User: What surface does the binder cover on this target, an IS30 family transposase from Dolosigranulum pigrum?

Target sequence: MSERPESVLNRKEFGHWEADLVKDKKTKNQPAIITLVERQTRFAFTMKINNFKSDAVLMAFQNMLHKKEQLFKSITFDNGSEFSKVHKLETKQLQIYFAHAYSSWERGTNENFNQMLREHIPKGISLHQYSKDYLETVTYFINRMYRACLDGLSAEECFLLAHQPD

Starting binder: MSEKQRKMFAKLRRFFRGEASELYREGIISDDEYDDILDRLDKLPPLSEEAIKLMSKIANLRQEKDAEDLERRAQ

Predicted complex (target, then binder):
């Protein structure tokens, strides 16, 4: 489980992402929000899903990665049962890692993003009430906020600088 | 809607007014489109479906322009 190379852990190389679910209820037949956050830039993709059964989670990540494969060198998940099939995402270019259950330093990027997301999607209100358009709007806003931890740049600005093809 | 939610929506509104202004200065939207966007951002009820769709449209216009610019630089 601590198999991630130094380049993934030290946030100095683009292409290493943390994945999580933002849930309202623990029952897998309820909606959830996938969060996928790049460790160097803090740039995020999000997707609202209707349930978080393992097949639905796998399919959602397949859709999120479609035509964007060059952005992803690795994705780190926790050991939740909803992620039991995500190893099938692995390719020659994309490595799948699973974080240790009690290793918060391995997952801090998602905790930071999820806190910002929760300002706009507070606990206690069903995720059914938040449209996909609202989630996209909030995600867009968060990605364009200027961040002190990025020396005054936004996550999107850092993403564009790091992701440039060539 | 709580006072905290109202303040957060006002922050989103101000942000998207700025985004629309940038699109206008870059020539991506016309005078008439810009005036309409600003008027609707000011008048639509907070968190309404229409307000959210308008904000999403603004974000999509920026993302389309950024994708076009990136493609042109790669040529």
């Amino acid at each position: 489980m601590s198999e991630r190379p130094e380049s993934v852990l030290n946030r100095k190389e683009f292409g290493h992402w943390e994945a999580d679910l933002v849930k309202d209820k623990k029952t897998k037949n309820q909606p959830a929000i996938i969060t996928l956050v790049e460790r160097q830039t803090r740039f995020a993709f999000t997707m609202k899903i209707n349930n978080f059964k393992s097949d639905a989670v796998l399919m959602a990540f397949q859709n999120m990665l479609h035509k964007k494969e060059q952005l992803f060198k690795s994705i780190t998940f926790d050991n939740g049962s909803e992620f039991s099939k995500v190893h099938k995402l692995e390719t020659k270019q994309l490595q799948i890692y699973f974080a240790h259950a009690y290793s918060s330093w391995e997952r801090g990027t998602n905790e930071n993003f999820n806190q910002m997301l929760r300002e706009h999607i507070p606990k206690g209100i069903s995720l059914h009430q938040y449209s996909k358009d609202y989630l996209e709007t909030v995600t867009y806003f968060i990605n364009r906020m200027y961040r002190a931890c990025l020396d005054g740049l936004s996550a999107e600005e850092c993403f564009l600088l790091a992701h440039q093809p060539d | 809607m709580s006072e905290k939610q109202r303040k957060m929506f006002a922050k989103l509104r101000r942000f998207f007014r700025g985004e629309a202004s940038e699109l206008y200065r870059e020539g991506i939207i016309s005078d008439d489109e810009y005036d309409d966007i600003l008027d609707r951002l000011d008048k639509l009820p907070p968190l309404s479906e229409e307000a959210i769709k308008l904000m999403s449209k603004i974000a999509n216009l920026r993302q389309e322009k950024d994708a076009e610019d990136l493609e042109r630089r790669a040529q």

Expert: It covers a largely helical face, where the target's His120, Tyr134, Thr137, Tyr140 and Phe141 offer surfaces for packing, flanked by the charged Asp133, Glu136, Arg144 and Glu156. The binder meets this face with its first and third helices and a loop residue. All structures and outcomes here are computed predictions, not measurements.

User: What does Q5R do in the binder's first helix?

Expert: Predicted binding is essentially unchanged. Gln5 only grazes the target's Ile125, and arginine extends that faint contact to His120 and Pro122 without forming anything firm. The starting design remains the current lead.

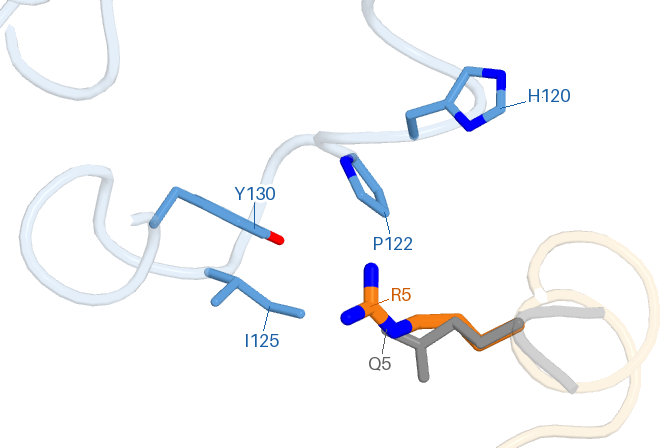
Q5R near the target's His120, Pro122, Ile125 and Tyr130, with the old side chain gray, the new one orange and target residues blue. Only one of the repeated predictions is pictured each time, with dashes for its possible hydrogen bonds; the description keeps to bonds found in a majority of the models.

User: And F16Q, further along that helix?

Expert: It is predicted to destabilize the complex severely. Phe16 rests against the target's Thr137 and Tyr140, whereas the glutamine variant cannot be placed reliably. A flexible amide probably cannot replace the ring's broad nonpolar surface.

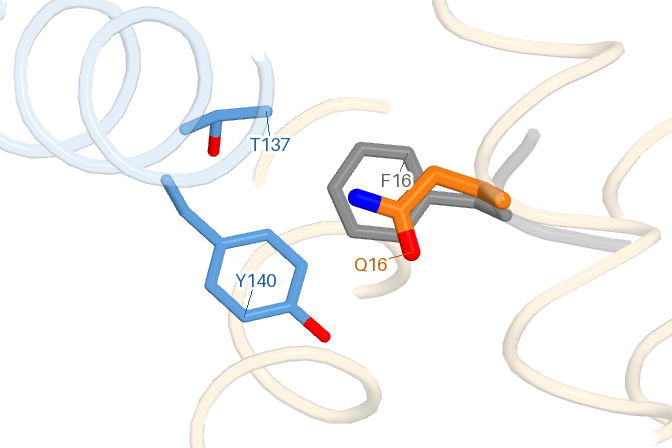
F16Q with the target's Thr137 and Tyr140.

User: How does A59F fare in the third helix?

Expert: This variant is a poorer predicted binder. Ala59 sits against the target's Tyr140. Phenylalanine also reaches Glu136 and Thr137, but the binder's Arg62 loses its contact with Tyr140. The added bulk may disturb a fit that suits a small side chain.

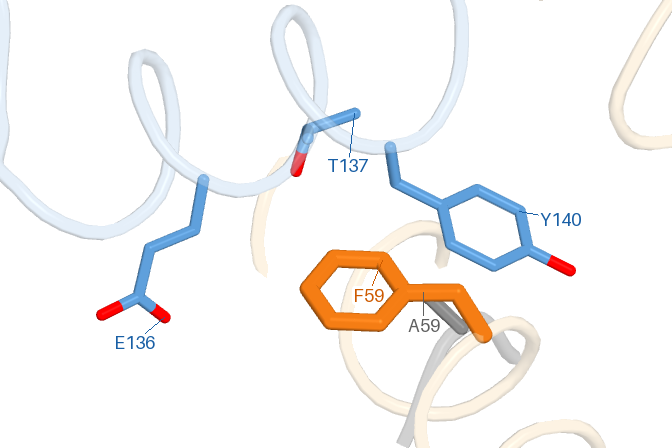
A59F with the target's Glu136, Thr137 and Tyr140.

User: What about F16K?

Expert: Lysine is expected to reduce affinity sharply. The phenylalanine's packing against the target's Thr137 and Tyr140 gives way to an uncertain binding arrangement. As with glutamine, a polar tip seems a poor substitute for the ring.

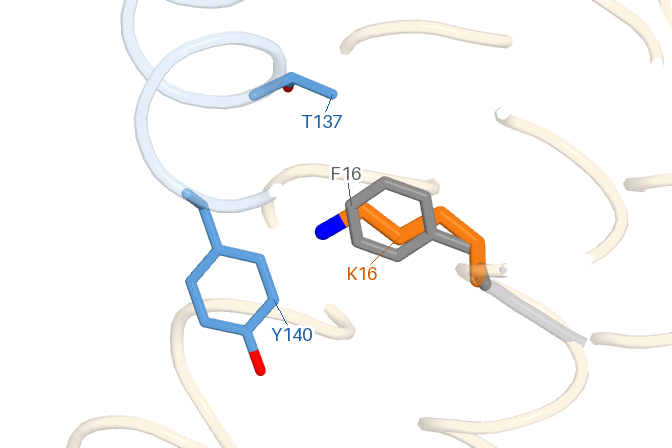
F16K laid onto the earlier design's pose, with the target's Thr137 and Tyr140.

User: What happens with M8Y in the first helix?

Expert: It comes out level in the prediction. Met8 lies against the target's His120, and tyrosine keeps that contact while adding Glu119. The position appears to have room for a ring but gains nothing from it, so methionine stays.

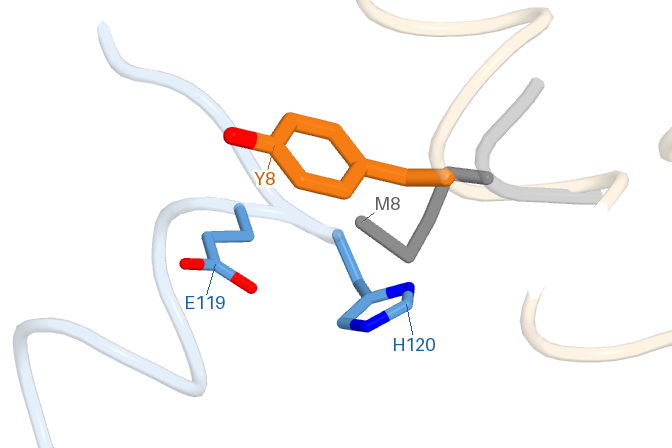
M8Y with the target's Glu119 and His120.

User: And R73Y, near the binder's C-terminus?

Expert: Expected affinity holds about steady. Arg73 just brushes the target's Gln164, and tyrosine makes no lasting contact, suggesting that this position contributes little.

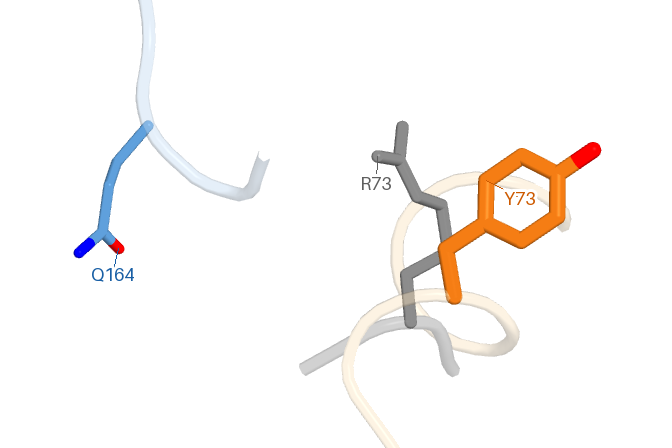
R73Y with the target's Gln164.

User: How about I52E in the third helix?

Expert: That change is predicted to impair binding. Ile52 nestles against the target's Asp133 and Tyr134. Glutamate keeps Tyr134 and hydrogen-bonds to Ser131, while the binder's Ser56 gains contact with Asp133 and a hydrogen bond to Glu136. These additions apparently do not make up for putting a charge where a branched, nonpolar side chain fits.

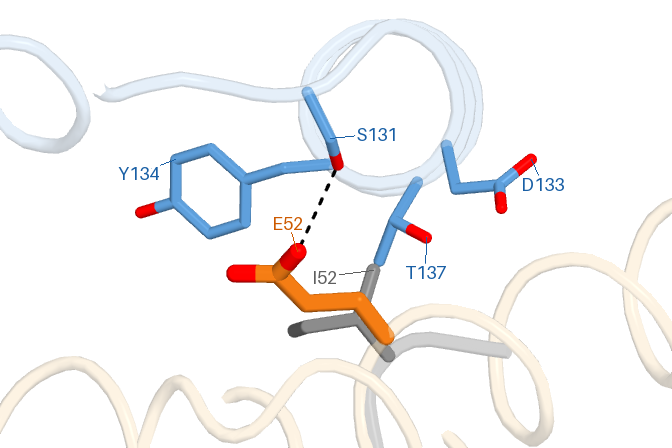
I52E with the target's Ser131, Asp133, Tyr134 and Thr137.

User: What does S56A do, one turn along?

Expert: It neither improves nor impairs predicted binding. Ser56 skims the target's Asp133, Glu136 and Thr137, and alanine skims only Thr137. The hydroxyl seems to add little in this design.

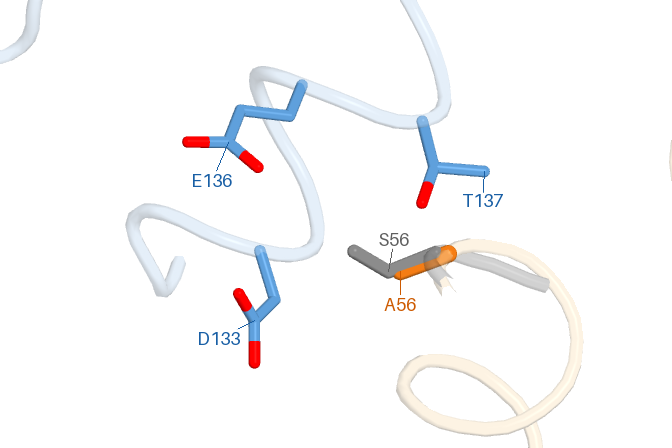
S56A with the target's Asp133, Glu136 and Thr137.

User: And S30T, in a binder loop?

Expert: The prediction is about the same. Neither serine nor threonine makes sustained contact with the target here, so the extra methyl group has nothing across the interface to engage.

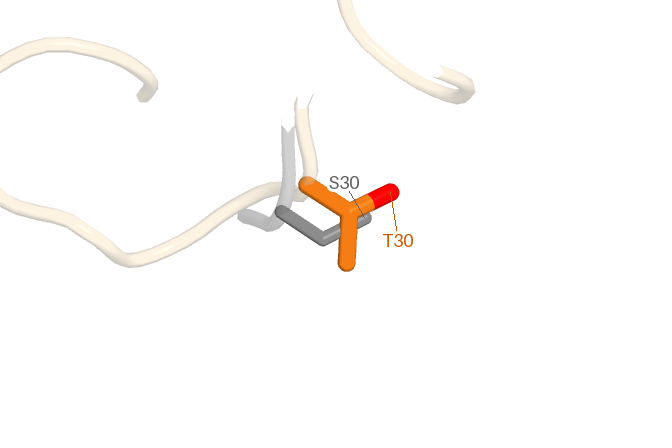
S30T, with no target residue close enough to be drawn.

User: What follows from L12N in the first helix?

Expert: The variant comes out far behind in the prediction. Leu12 fits against the target's His120 and Phe141, but with asparagine no dependable complex emerges. Those rings probably need a hydrophobic partner, and asparagine also tends to suit helices less well.

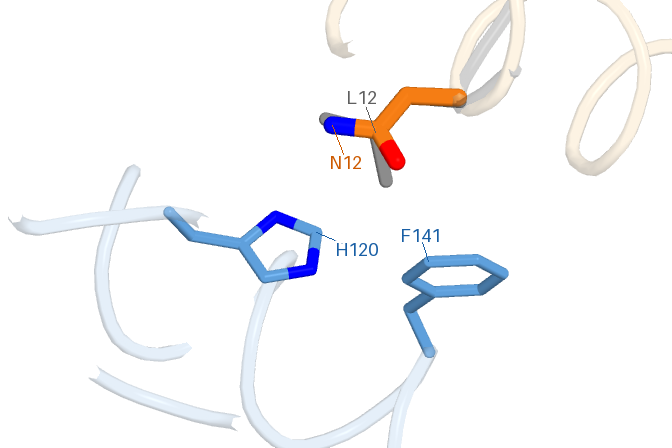
L12N with the target's His120 and Phe141.

User: How does R62W compare, in the third helix?

Expert: It is expected to reduce affinity. Arg62 leans on the target's Tyr140, although its positive charge lies near that of Arg144. Tryptophan removes the like-charge pairing and contacts Arg144, but gives up Tyr140, which may be the greater loss. The starting design is still the current lead.

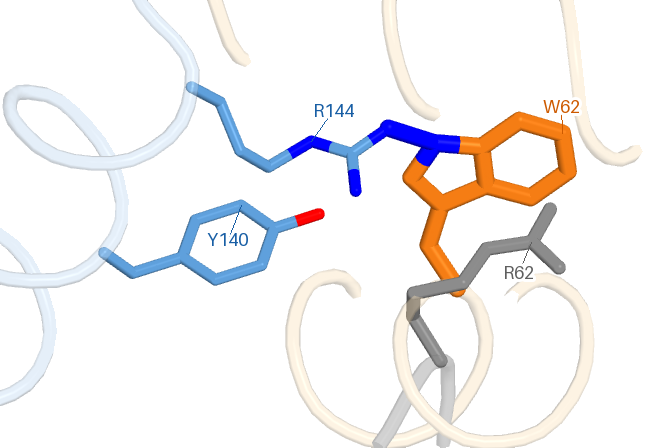
R62W with the target's Tyr140 and Arg144.

User: And D66N, a turn further on?

Expert: This change is predicted to stabilize the complex. Asp66 holds a negative charge close to the target's Glu156. Asparagine, similar in size but neutral, hydrogen-bonds to that glutamate, and the binder's Leu70 settles against the target's Leu160. Turning repulsion into attraction likely lets this end of the helix engage. The variant becomes the current lead.

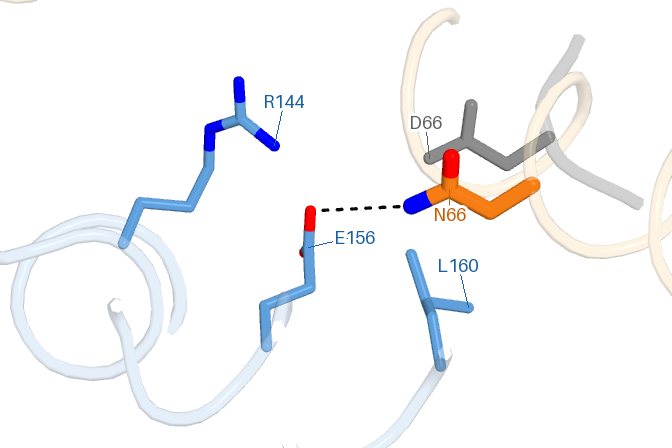
D66N with the target's Arg144, Glu156 and Leu160.

User: What does S56H do on that background?

Expert: It makes a better predicted binder. In the current lead, Ser56 contacts the target's Asp133. Histidine lies against both Asp133 and Glu136 and hydrogen-bonds to Glu136, while the binder's Met8 picks up the target's Glu119. Its ring plausibly offers reach and bonding that serine and alanine lack. The current lead now carries D66N and S56H.

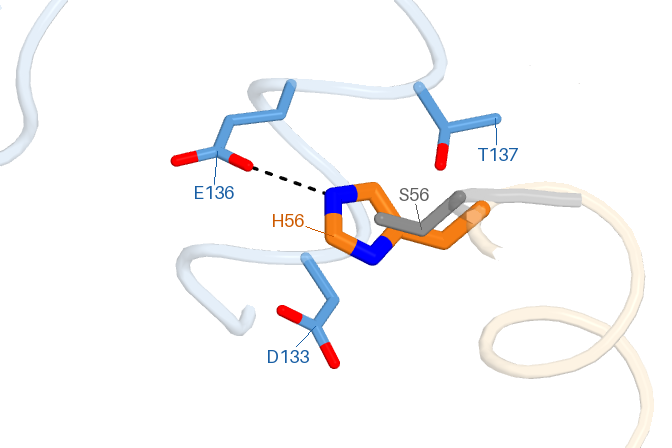
S56H with the target's Asp133, Glu136 and Thr137.

User: What about K53R, in the same helix?

Expert: Predicted affinity hardly moves. Lysine and arginine are both positive, and each makes only glancing contact with the target's Asp133, so lysine stays.

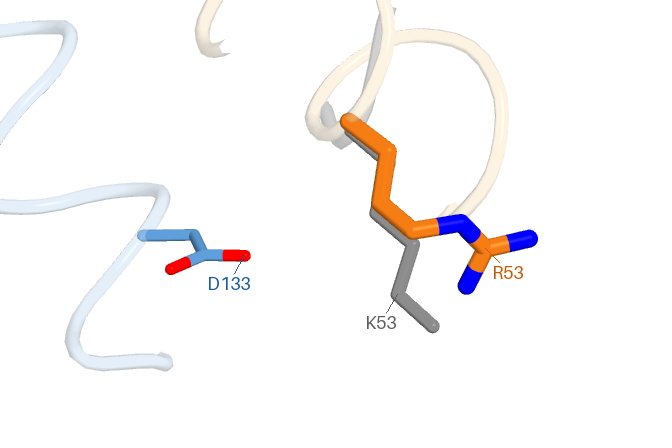
K53R with the target's Asp133.

User: And S30N, back in the loop?

Expert: It ties with the current lead in the prediction. Asparagine, like serine, stays clear of the target. The binder's Met8 loses its contact with the target's Glu119 at no evident cost, which suggests that contact matters little.

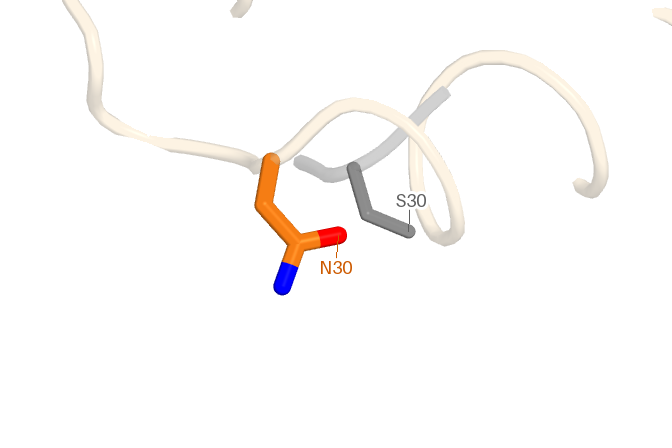
S30N, with no target residue near enough to be shown.

User: How does L47Y fare, in the loop before the third helix?

Expert: It is expected to enhance affinity. Leucine and tyrosine both rest against the target's Tyr134, so the contacts alone do not explain the gain, though a ring may cover that aromatic surface more fully. L47Y joins D66N and S56H in the current lead.

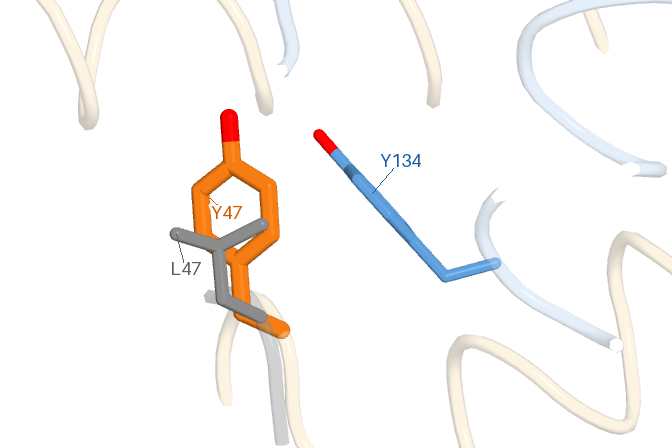
L47Y with the target's Tyr134.

User: What does L12R do?

Expert: Arginine is predicted to impair binding drastically. Leucine's fit against the target's His120 and Phe141 is replaced by a complex too uncertain to interpret. Together with asparagine, this suggests that the site rejects polar side chains, short or long.

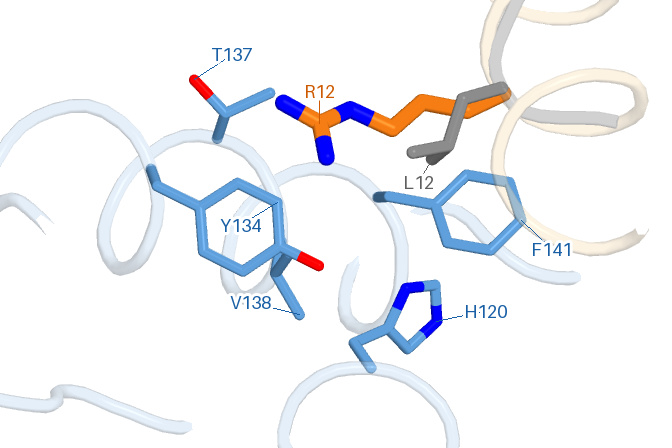
L12R laid onto the earlier design's pose, with the target's His120, Tyr134, Thr137, Val138 and Phe141.

User: And I52R?

Expert: It is a far poorer predicted binder. Ile52 contacts the target's Asp133 and Tyr134, while the arginine variant has no trustworthy placement, despite that nearby negative charge. Since glutamate also falls behind, nonpolar fit seems to matter more here than charge of either sign.

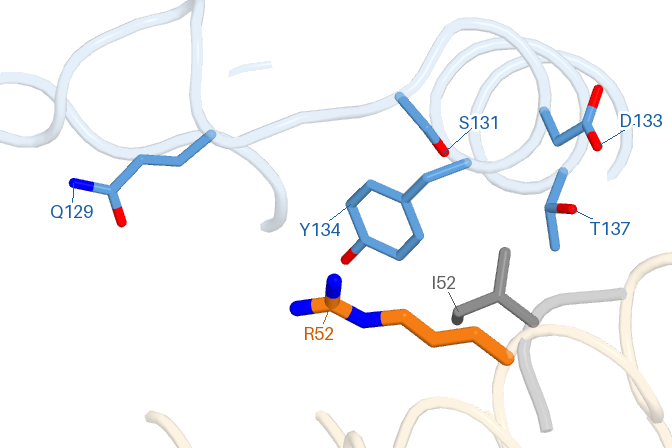
I52R with the target's Gln129, Ser131, Asp133, Tyr134 and Thr137.

User: Which design is best overall?

Expert: The one carrying L47Y, S56H and D66N. It comes out far ahead of the start in the prediction, and its interface is modelled with confidence.

Final binder: MSEKQRKMFAKLRRFFRGEASELYREGIISDDEYDDILDRLDKLPPYSEEAIKLMHKIANLRQEKNAEDLERRAQ

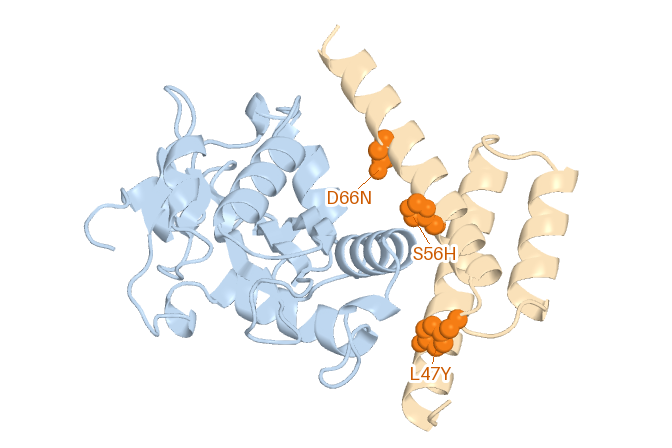
The whole final complex, with the target pale blue, the binder pale orange and the side chains that differ from the start as orange spheres.

User: So what does this target want from a binder?

Expert: The predictions favor a hydrophobic core, with the binder's Leu12 against the target's His120 and Phe141, Phe16 against Thr137 and Tyr140, and Ile52 against Asp133 and Tyr134. Every polar or charged replacement tried at these positions lowers predicted binding. The binder's Phe15 and Glu19 also engage the target's Tyr140 and Arg144, with Glu19 supplying a hydrogen bond and a salt bridge, though neither position is varied.

Around that core, the predictions favor tyrosine at binder position 47 beside the target's Tyr134, and hydrogen-bond donors facing its glutamates: histidine at 56 for Glu136 and neutral asparagine at 66 for Glu156. They argue against a negative charge at 66, and against bulky rings at 59 and 62, where alanine and arginine preserve the packing around the target's Tyr140. The changes tried at binder positions 5, 8, 30, 53 and 73 make little predicted difference.